Changing an antibody against competence protein TfoX

The target is competence protein TfoX from Thalassobaculum, possibly a single domain of it: MARAPKTPPIPPDARAVLGRFETRGPVRSRPMFGGHGVWCDDRFVAIVFRGVLYLKVDGETRPLFEAAGCSPFRMSADRPSRLAFYTLPAGVNAGSDDLEPWLDRALDAAST

The starting antibody Fv, numbered sequentially along each chain, was: VH: EVKLQESGGGLVQPGGSLKLSCATSGFTFSSSAMYWVRQTPEKRLEWVAYINLDGSYTYYPDTVKGRFTISRDNAKNTLYLQMSRLKSEDTAMYYCARVESVDALDYWGQGTTVTVSS VL: DIVLTQSPSSLSASLGDTITITCHASQNIRSLVSWYQQKPGNIPKLLIYKSSTLQTGVPSRFSGSGSGTGFTLTISSLQPEDIATYYCQQGYTFPLTFGGGTKLEIK

Folding the sequences together gives this model.
């Protein structure tokens, strides 16, 4: 008896944004936490969970994501302090000229 | 019309305390992150405190960490800065400022002066 | 923290001149620099953000350029109302930091 997949596929809009990381290095993804973890150049830069893309943040970038109205990935479950990830700002997508600094911030945050 | 108005400044001796307020109107305060920024007598601008839209995250530079506390009351559209153990180097004009976009501070209050003098 | 170094710290110029103020960042901040004008006795006013985008209502004689670590503010056709101190500010990482300021006087 075949088991149903536990991890839904990455949505096309999230895939398009994640594709923009490829200019910075090789991109791969793996199932994790009921969603996907995403690496660029072996740095953990993003997660996709329940169809939503979240980017890695640190103490230097988190206030900028919050000032832009971004939402945190849920950190109430088990070890929320280790999974510091936020959505993109509303209206920022694969077609936006403003996307690149958000990807760069995620890479910088993932270097630590 | 966006308005930011600080109050609560004054003259205080070293080691003293003050609580600043910033009354806001003309925008959805509960949807905006806020800063306190100060301008020294030498005219340098320094960030002092940050608070996110619901107050769940705050951040401070090392120069004031442990002495200053930023807070907000979204029901009253008011931002606060509690300052304790004040030093002469805390003498400045204190502004509240709104972050409209992540990159810039688009609205500044009129400022309130804090003077710490022995 | 990202340190911004402005140059010069002060300058004096004649009406109608073109002047340039520079801002150097201690790290790559892409194009995420803002410029503020503070006239004597007034609060700071945003002029330019994202290195080169003019805020609404700012005269076109103000312009900004640069990326990476080097940025400039250029004021052409200097007017009497341009007497002010100018500050750069980086918005790439927290904490947001400011340059030391450039005081402009007009002879």
């Amino acid at each position: 008896m075949a088991r149903a997949p536990k991890t839904p596929p990455i949505p096309p809009d999230a895939r398009a944004v994640l594709g923009r990381f490829e200019t910075r290095g090789p991109v791969r993804s793996r199932p994790m936490f009921g969603g996907h973890g995403v690496w660029c150049d072996d740095r953990f830069v993003a997660i996709v969970f329940r169809g939503v893309l979240y980017l890695k943040v640190d103490g230097e970038t988190r206030p900028l994501f919050e000032a832009a109205g971004c939402s945190p990935f849920r950190m109430s479950a088990d070890r929320p302090s280790r999974l510091a990830f936020y959505t993109l700002p509303a209206g920022v997508n694969a077609g936006s000229d403003d996307l690149e600094p958000w990807l760069d911030r995620a890479l910088d945050a993932a270097s630590t | 019309e966006v308005k930011l108005q600080e109050s609560g400044g004054g003259l205080v001796q070293p080691g003293g305390s003050l609580k600043l307020s910033c009354a806001t109107s003309g925008f959805t305060f509960s949807s905006s992150a806020m800063y306190w920024v100060r301008q020294t007598p030498e005219k340098r601008l320094e960030w002092v405190a940050y608070i996110n839209l619901d107050g769940s995250y705050t951040y401070y530079p090392d120069t004031v960490k442990g002495r200053f506390t930023i807070s907000r009351d979204n029901a009253k559209n008011t931002l606060y800065l509690q300052m304790s153990r004040l030093k002469s180097e805390d003498t400045a004009m204190y502004y509240c400022a709104r972050v409209e976009s992540v990159d810039a501070l688009d609205y500044w209050g009129q400022g309130t002066t804090v003077t710490v003098s022995s | 923290d990202i340190v911004l170094t402005q140059s010069p710290s002060s300058l004096s110029a004649s009406l109608g001149d073109t002047i340039t103020i520079t801002c150097h960042a201690s790290q790559n901040i892409r194009s995420l620099v803002s410029w503020y004008q503070q006239k004597p006795g007034n609060i700071p006013k945003l002029l330019i953000y994202k290195s080169s985008t003019l805020q609404t209502g700012v005269p076109s004689r103000f312009s900004g350029s640069g990326s990476g670590t080097g940025f400039t503010l250029t004021i052409s056709s200097l007017q009497p109302e341009d007497i002010a101190t100018y500050y750069c500010q980086q918005g790439y990482t927290f904490p947001l930091t400011f340059g030391g300021g450039t005081k402009l006087e007009i002879k």

All structures and binding outcomes here are computed predictions, with no measurements behind them.

The first mutant changed heavy tyrosine 50 to asparagine and light tyrosine 92 to phenylalanine. Tyr50 had hydrogen-bonded to the backbone of target Pro63, while Tyr92 lay against target Asp104 and Arg105 and hydrogen-bonded to Asp108. With both applied, predicted binding was reduced. No reliable pose emerged; losing a ring at one site or a hydroxyl at the other could have been responsible.

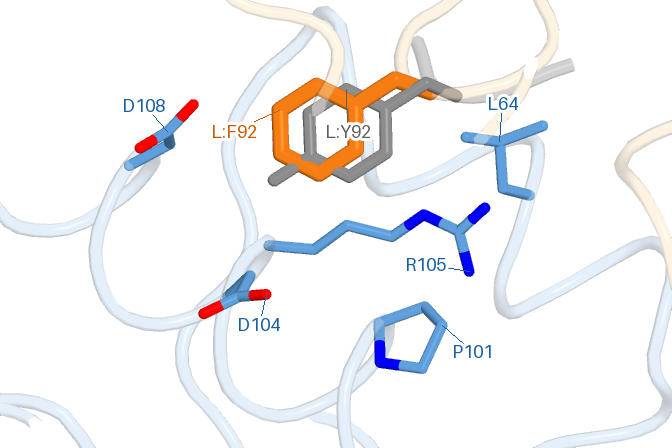
Light tyrosine 92 to phenylalanine near target Asp104, Arg105 and Asp108, with the old side chain gray, the new one orange and target residues blue. These views use one predicted model apiece and draw its polar contacts as dashes; some don't hold up in repeat predictions, and the text doesn't count them.

The second mutant changed heavy asparagine 52 to tyrosine and light arginine 30 to proline. Asn52 had hydrogen-bonded to target Glu66, and Arg30 had formed salt bridges with target Asp104 and Asp108. The predicted effect on affinity was strongly detrimental. The antibody could not be placed with confidence. Proline cannot make salt bridges and restricts the backbone, and tyrosine may have been too bulky.

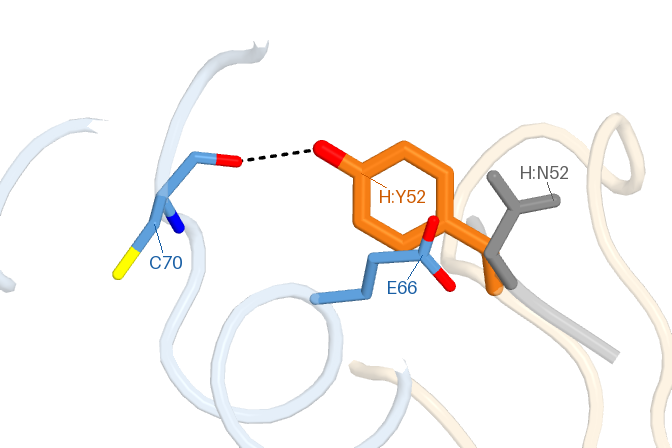
Heavy asparagine 52 to tyrosine beside target Glu66 and Cys70.

The third mutant changed light threonine 93 to arginine and light phenylalanine 94 to methionine. Thr93 had only grazed target Glu60 and Leu64; Phe94 rested on Glu60 and Pro63. This binder was predicted to grip the target better and became the best design so far. Arg93 formed salt bridges with target Asp58 and Glu60, Met94 kept a backbone hydrogen bond to Glu60 while also reaching Leu64, and heavy Tyr59 settled on Pro63. Complementary charge and a flexible hydrophobic side chain may both have helped.

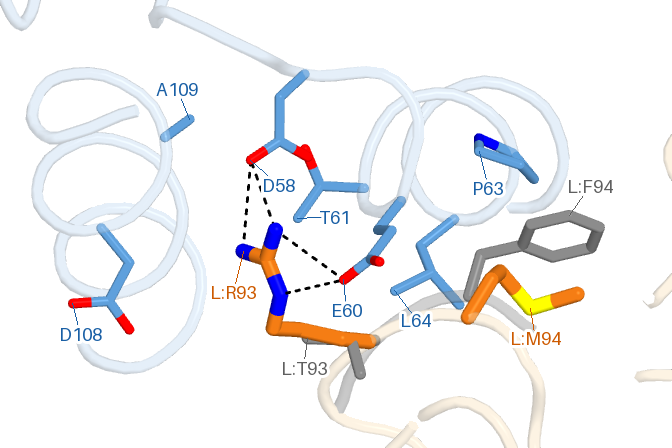
Light threonine 93 to arginine and phenylalanine 94 to methionine near target Asp58, Glu60, Pro63 and Leu64.

The fourth mutant changed heavy aspartate 103 to glutamine and light arginine 30 to lysine. Asp103 had brushed target Arg105, and Arg30 still bridged Asp104 and Asp108. After these changes, the binder was expected to bind far more loosely. Gln103 met target Leu64, but Lys30 made neither salt bridge, perhaps because a single amino group cannot span two carboxylates as arginine can.

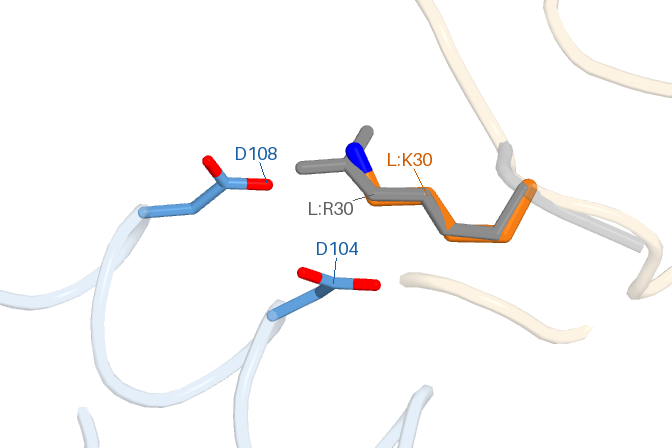
Light arginine 30 to lysine facing target Asp104 and Asp108.

The fifth mutant again changed light arginine 30 to lysine, now with heavy tyrosine 59 to asparagine. Tyr59 had covered target Pro63. With this pair applied, predicted binding was greatly reduced. Asn59 made no lasting contact, and Lys30 kept only the bridge to target Asp108. Two poor results cast suspicion on lysine, although neither tested it alone.

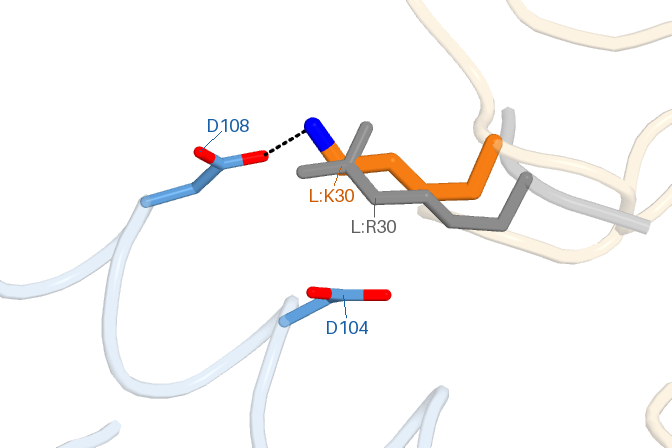
Light arginine 30 to lysine with target Asp104 and Asp108.

The sixth mutant changed heavy tyrosine 57 to arginine and light tyrosine 92 to lysine. Tyr57 had lain against target Arg62 and Pro63, and Tyr92 against Asp104, Arg105 and Asp108. The computed effect on affinity was severely detrimental. No dependable pose was found. Each change replaced a ring with a positive charge near a target arginine, which plausibly cost packing and added repulsion.

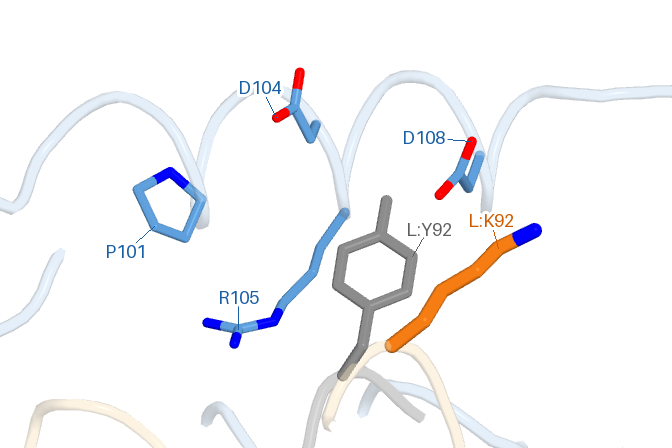
Light tyrosine 92 to lysine near target Asp104, Arg105 and Asp108.

The seventh mutant changed heavy valine 102 to tyrosine and light leucine 32 to tyrosine. Val102 by now had no stable contact, and Leu32 touched target Pro101. This binder was modelled to grip better, so both changes were carried forward. Tyr102 lay across target Asp97, Asp98 and Pro101, hydrogen-bonding to the Asp97 backbone, while Tyr32 kept Pro101 and hydrogen-bonded to Asp104. The pose shifted, giving light Arg93 a bridge to target Asp108 but taking heavy Tyr50 off Pro63. Tyrosine probably suited this patch because its ring can cover proline while its hydroxyl reaches polar neighbours.

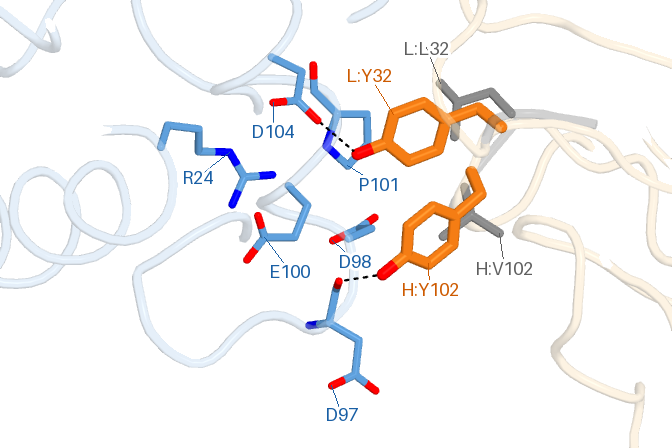
Heavy valine 102 to tyrosine and light leucine 32 to tyrosine near target Asp97, Asp98, Pro101 and Asp104, with the old binder laid onto the new pose.

The eighth mutant changed light arginine 30 to tyrosine and light valine 33 to leucine. Arg30 held its two salt bridges, and Val33 had no regular contact with the target. After these changes, the binder was predicted to bind more loosely. In a shifted pose, Tyr30 rested on target Glu100 and Pro101 and hydrogen-bonded to Asp104, while Leu33 made no lasting contact. The lost bridges might have mattered, or leucine might have disturbed its own loop.

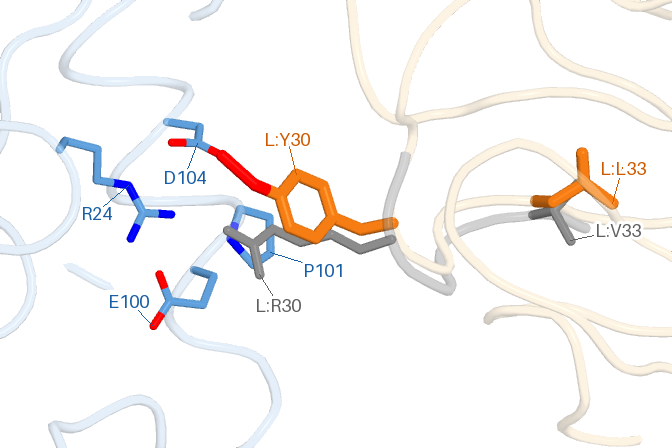
Light arginine 30 to tyrosine and valine 33 to leucine with target Glu100, Pro101 and Asp104, the old binder laid onto the new pose.

The ninth mutant reverted heavy tyrosine 102 to valine and light arginine 93 to threonine. Tyr102 had spanned target Asp97, Asp98 and Pro101, and Arg93 had bridged Glu60 and Asp108. With both reversions applied, predicted binding was reduced. Val102 only skimmed target Asp98 and Thr93 only Leu64, suggesting that at least one of the longer side chains had been useful.

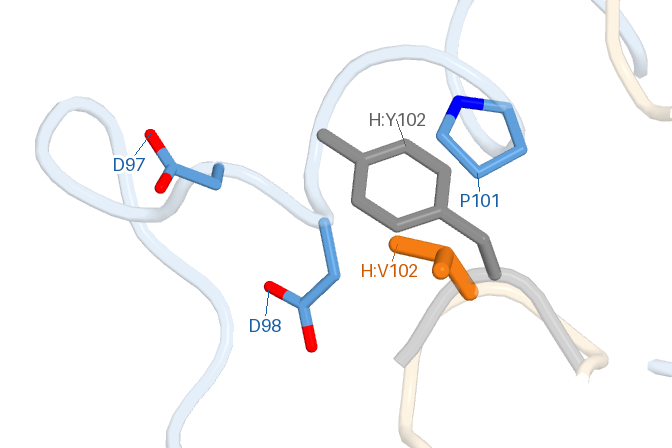
Heavy tyrosine 102 to valine near target Asp97, Asp98 and Pro101.

The tenth mutant changed light arginine 30 to glutamine and light tyrosine 92 to serine. Between them, the old residues had engaged target Pro101, Asp104, Arg105 and Asp108. The expected effect on affinity was strongly detrimental. The pose was uncertain, perhaps because a charge and a broad ring were removed from the same target helix at once.

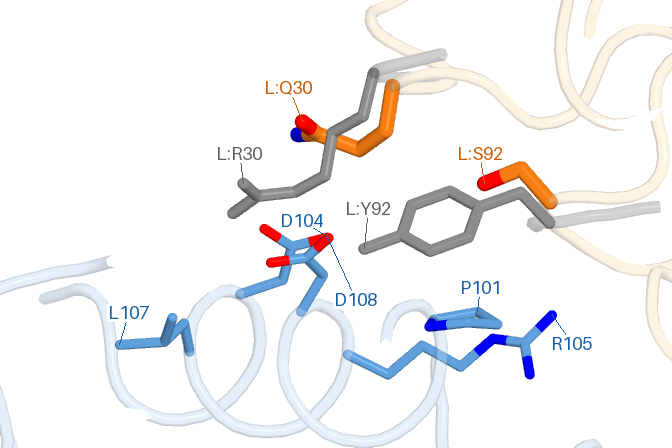
Light arginine 30 to glutamine and tyrosine 92 to serine near target Asp104, Arg105 and Asp108, laid onto the earlier design's pose.

The eleventh mutant changed heavy tyrosine 102 to leucine and heavy aspartate 103 to asparagine. Tyr102 had hydrogen-bonded to the backbone of target Asp97, and Asp103 by now formed a salt bridge with Arg105. This binder was predicted to grip far worse. No trustworthy pose was available to explain why, though leucine could not have supplied tyrosine's hydrogen bond, nor asparagine the bridge.

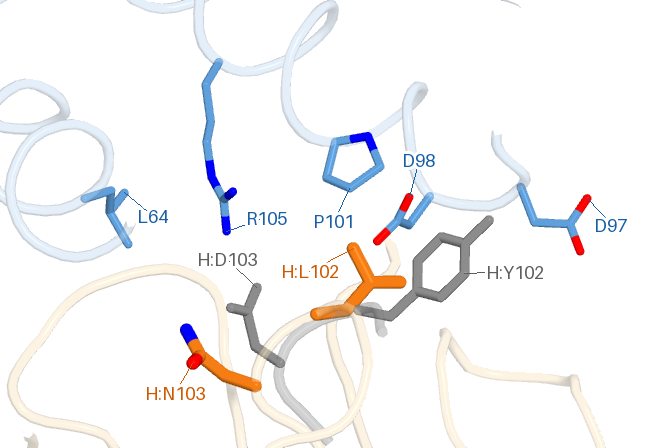
Heavy tyrosine 102 to leucine and aspartate 103 to asparagine near target Asp97, Pro101 and Arg105, laid onto the earlier design's pose.

The twelfth mutant changed heavy asparagine 52 to leucine and light arginine 93 to serine. Asn52 now only grazed target Ala67 and Gly69, whereas Arg93 bridged Glu60 and Asp108. After these changes, the binder was expected to bind much more loosely. It had no well-defined pose. Losing Arg93's bridges was a plausible cause, but leucine may also have contributed.

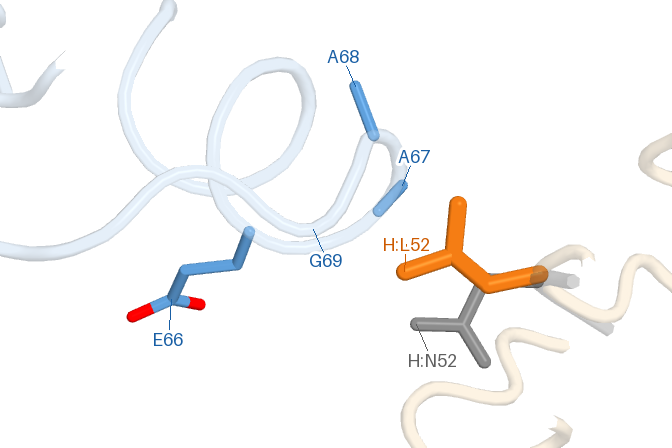
Heavy asparagine 52 to leucine near target Glu66, Ala67 and Gly69, laid onto the earlier design's pose.

The thirteenth mutant changed heavy aspartate 103 to serine and light arginine 30 to tyrosine. Asp103 had paired with target Arg105, and Arg30 with Asp104 and Asp108. With both applied, predicted binding was enhanced, making this the best design so far. Ser103 lightly touched target Leu64 and Ala67, and Tyr30 lay on Glu100 and Pro101, hydrogen-bonding to Asp104. As the pose shifted, heavy Tyr50 returned to Pro63, and both it and heavy Asn52 hydrogen-bonded to Glu66. The old salt bridges were evidently dispensable here. The eighth mutant had made much the same new contacts, so the difference probably lay in Ser103 helping, light Leu33 hurting, or both.

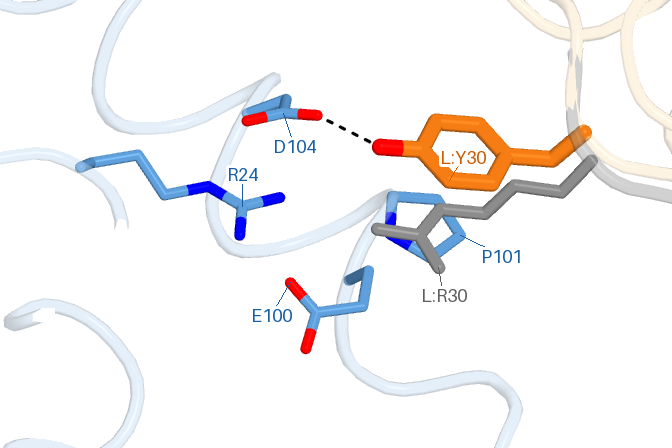
Light arginine 30 to tyrosine near target Glu100, Pro101 and Asp104, with the old binder laid onto the new pose.

The fourteenth mutant changed heavy tyrosine 57 to isoleucine and heavy serine 103 to alanine. Tyr57 had covered target Gly59, Arg62 and Pro63, hydrogen-bonding to the Gly59 backbone; Ser103 had brushed Leu64 and Ala67. The predicted effect on affinity was strongly detrimental. Ile57 kept only Arg62, and Ala103 skimmed Leu64. The larger loss of contact pointed to position 57, without isolating it.

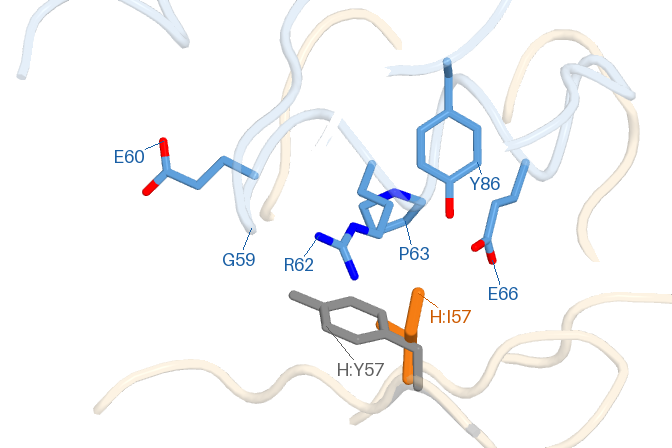
Heavy tyrosine 57 to isoleucine near target Gly59, Arg62 and Pro63.

The fifteenth mutant changed heavy tyrosine 50 to phenylalanine and light tyrosine 92 to histidine. Tyr50 had rested on target Pro63 and hydrogen-bonded to Glu66, and Tyr92 lay on Pro101 and Arg105. This binder was computed to grip worse. Phe50 kept its packing but lost the hydrogen bond. His92 added one to target Arg105, yet light Gly91 lost its own to that residue. Either lost bond might explain the decline.

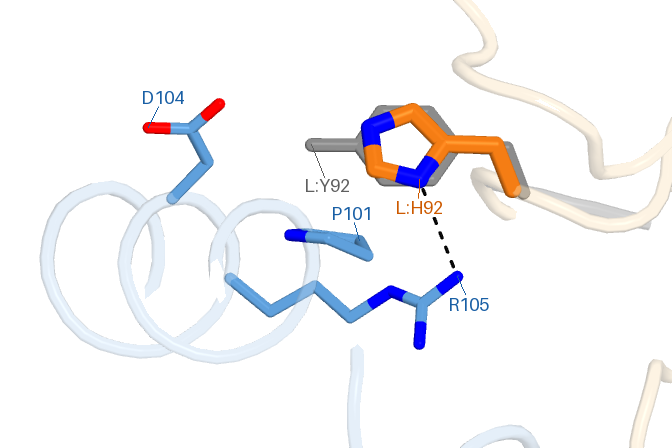
Light tyrosine 92 to histidine near target Pro101, Asp104 and Arg105.

The thirteenth mutant was the best overall, with a confidently modelled interface and far better predicted binding than the start. It carried heavy Tyr102 and Ser103 and light Tyr30, Tyr32, Arg93 and Met94.

Its sequence was: VH: EVKLQESGGGLVQPGGSLKLSCATSGFTFSSSAMYWVRQTPEKRLEWVAYINLDGSYTYYPDTVKGRFTISRDNAKNTLYLQMSRLKSEDTAMYYCARVESYSALDYWGQGTTVTVSS VL: DIVLTQSPSSLSASLGDTITITCHASQNIYSYVSWYQQKPGNIPKLLIYKSSTLQTGVPSRFSGSGSGTGFTLTISSLQPEDIATYYCQQGYRMPLTFGGGTKLEIK

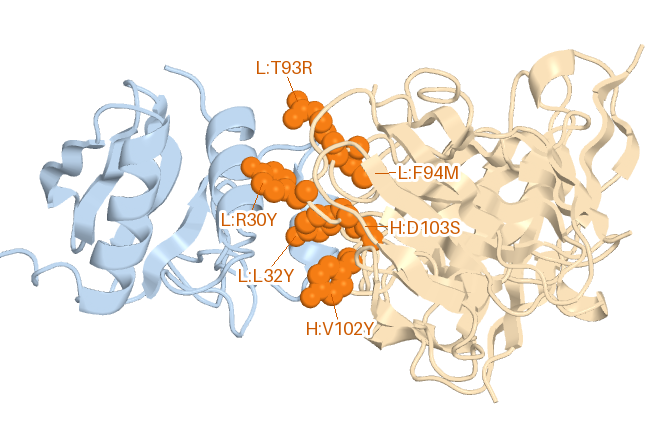
The whole final complex, with the target pale blue, the binder pale orange and side chains that differ from the start as orange spheres.

The predictions favor a binder that covers two helical patches of TfoX, largely with tyrosines. Around target Pro63, they favor tyrosines at heavy 50, 57 and 59, hydrogen bonds from heavy Tyr50 and Asn52 to Glu66, and hydrophobic side chains at light 94 and heavy 99 against Leu64 and Ala67 respectively. Around target Pro101 and Arg105, they favor tyrosines at light 30, 32 and 92, backbone hydrogen bonds from light 91 and 92 to Arg105, and arginine at light 93 for Asp108. Heavy Tyr102 and Ser103 belonged to improving pairs, though neither was a main contact in the final pose.

The predictions argue against replacing the tyrosines at heavy 50, 57 and 59 or light 92, enlarging heavy Asn52, shortening light Arg93, or putting lysine, glutamine or proline at light 30. Every change came with a partner, so these preferences remain inferences from pairs.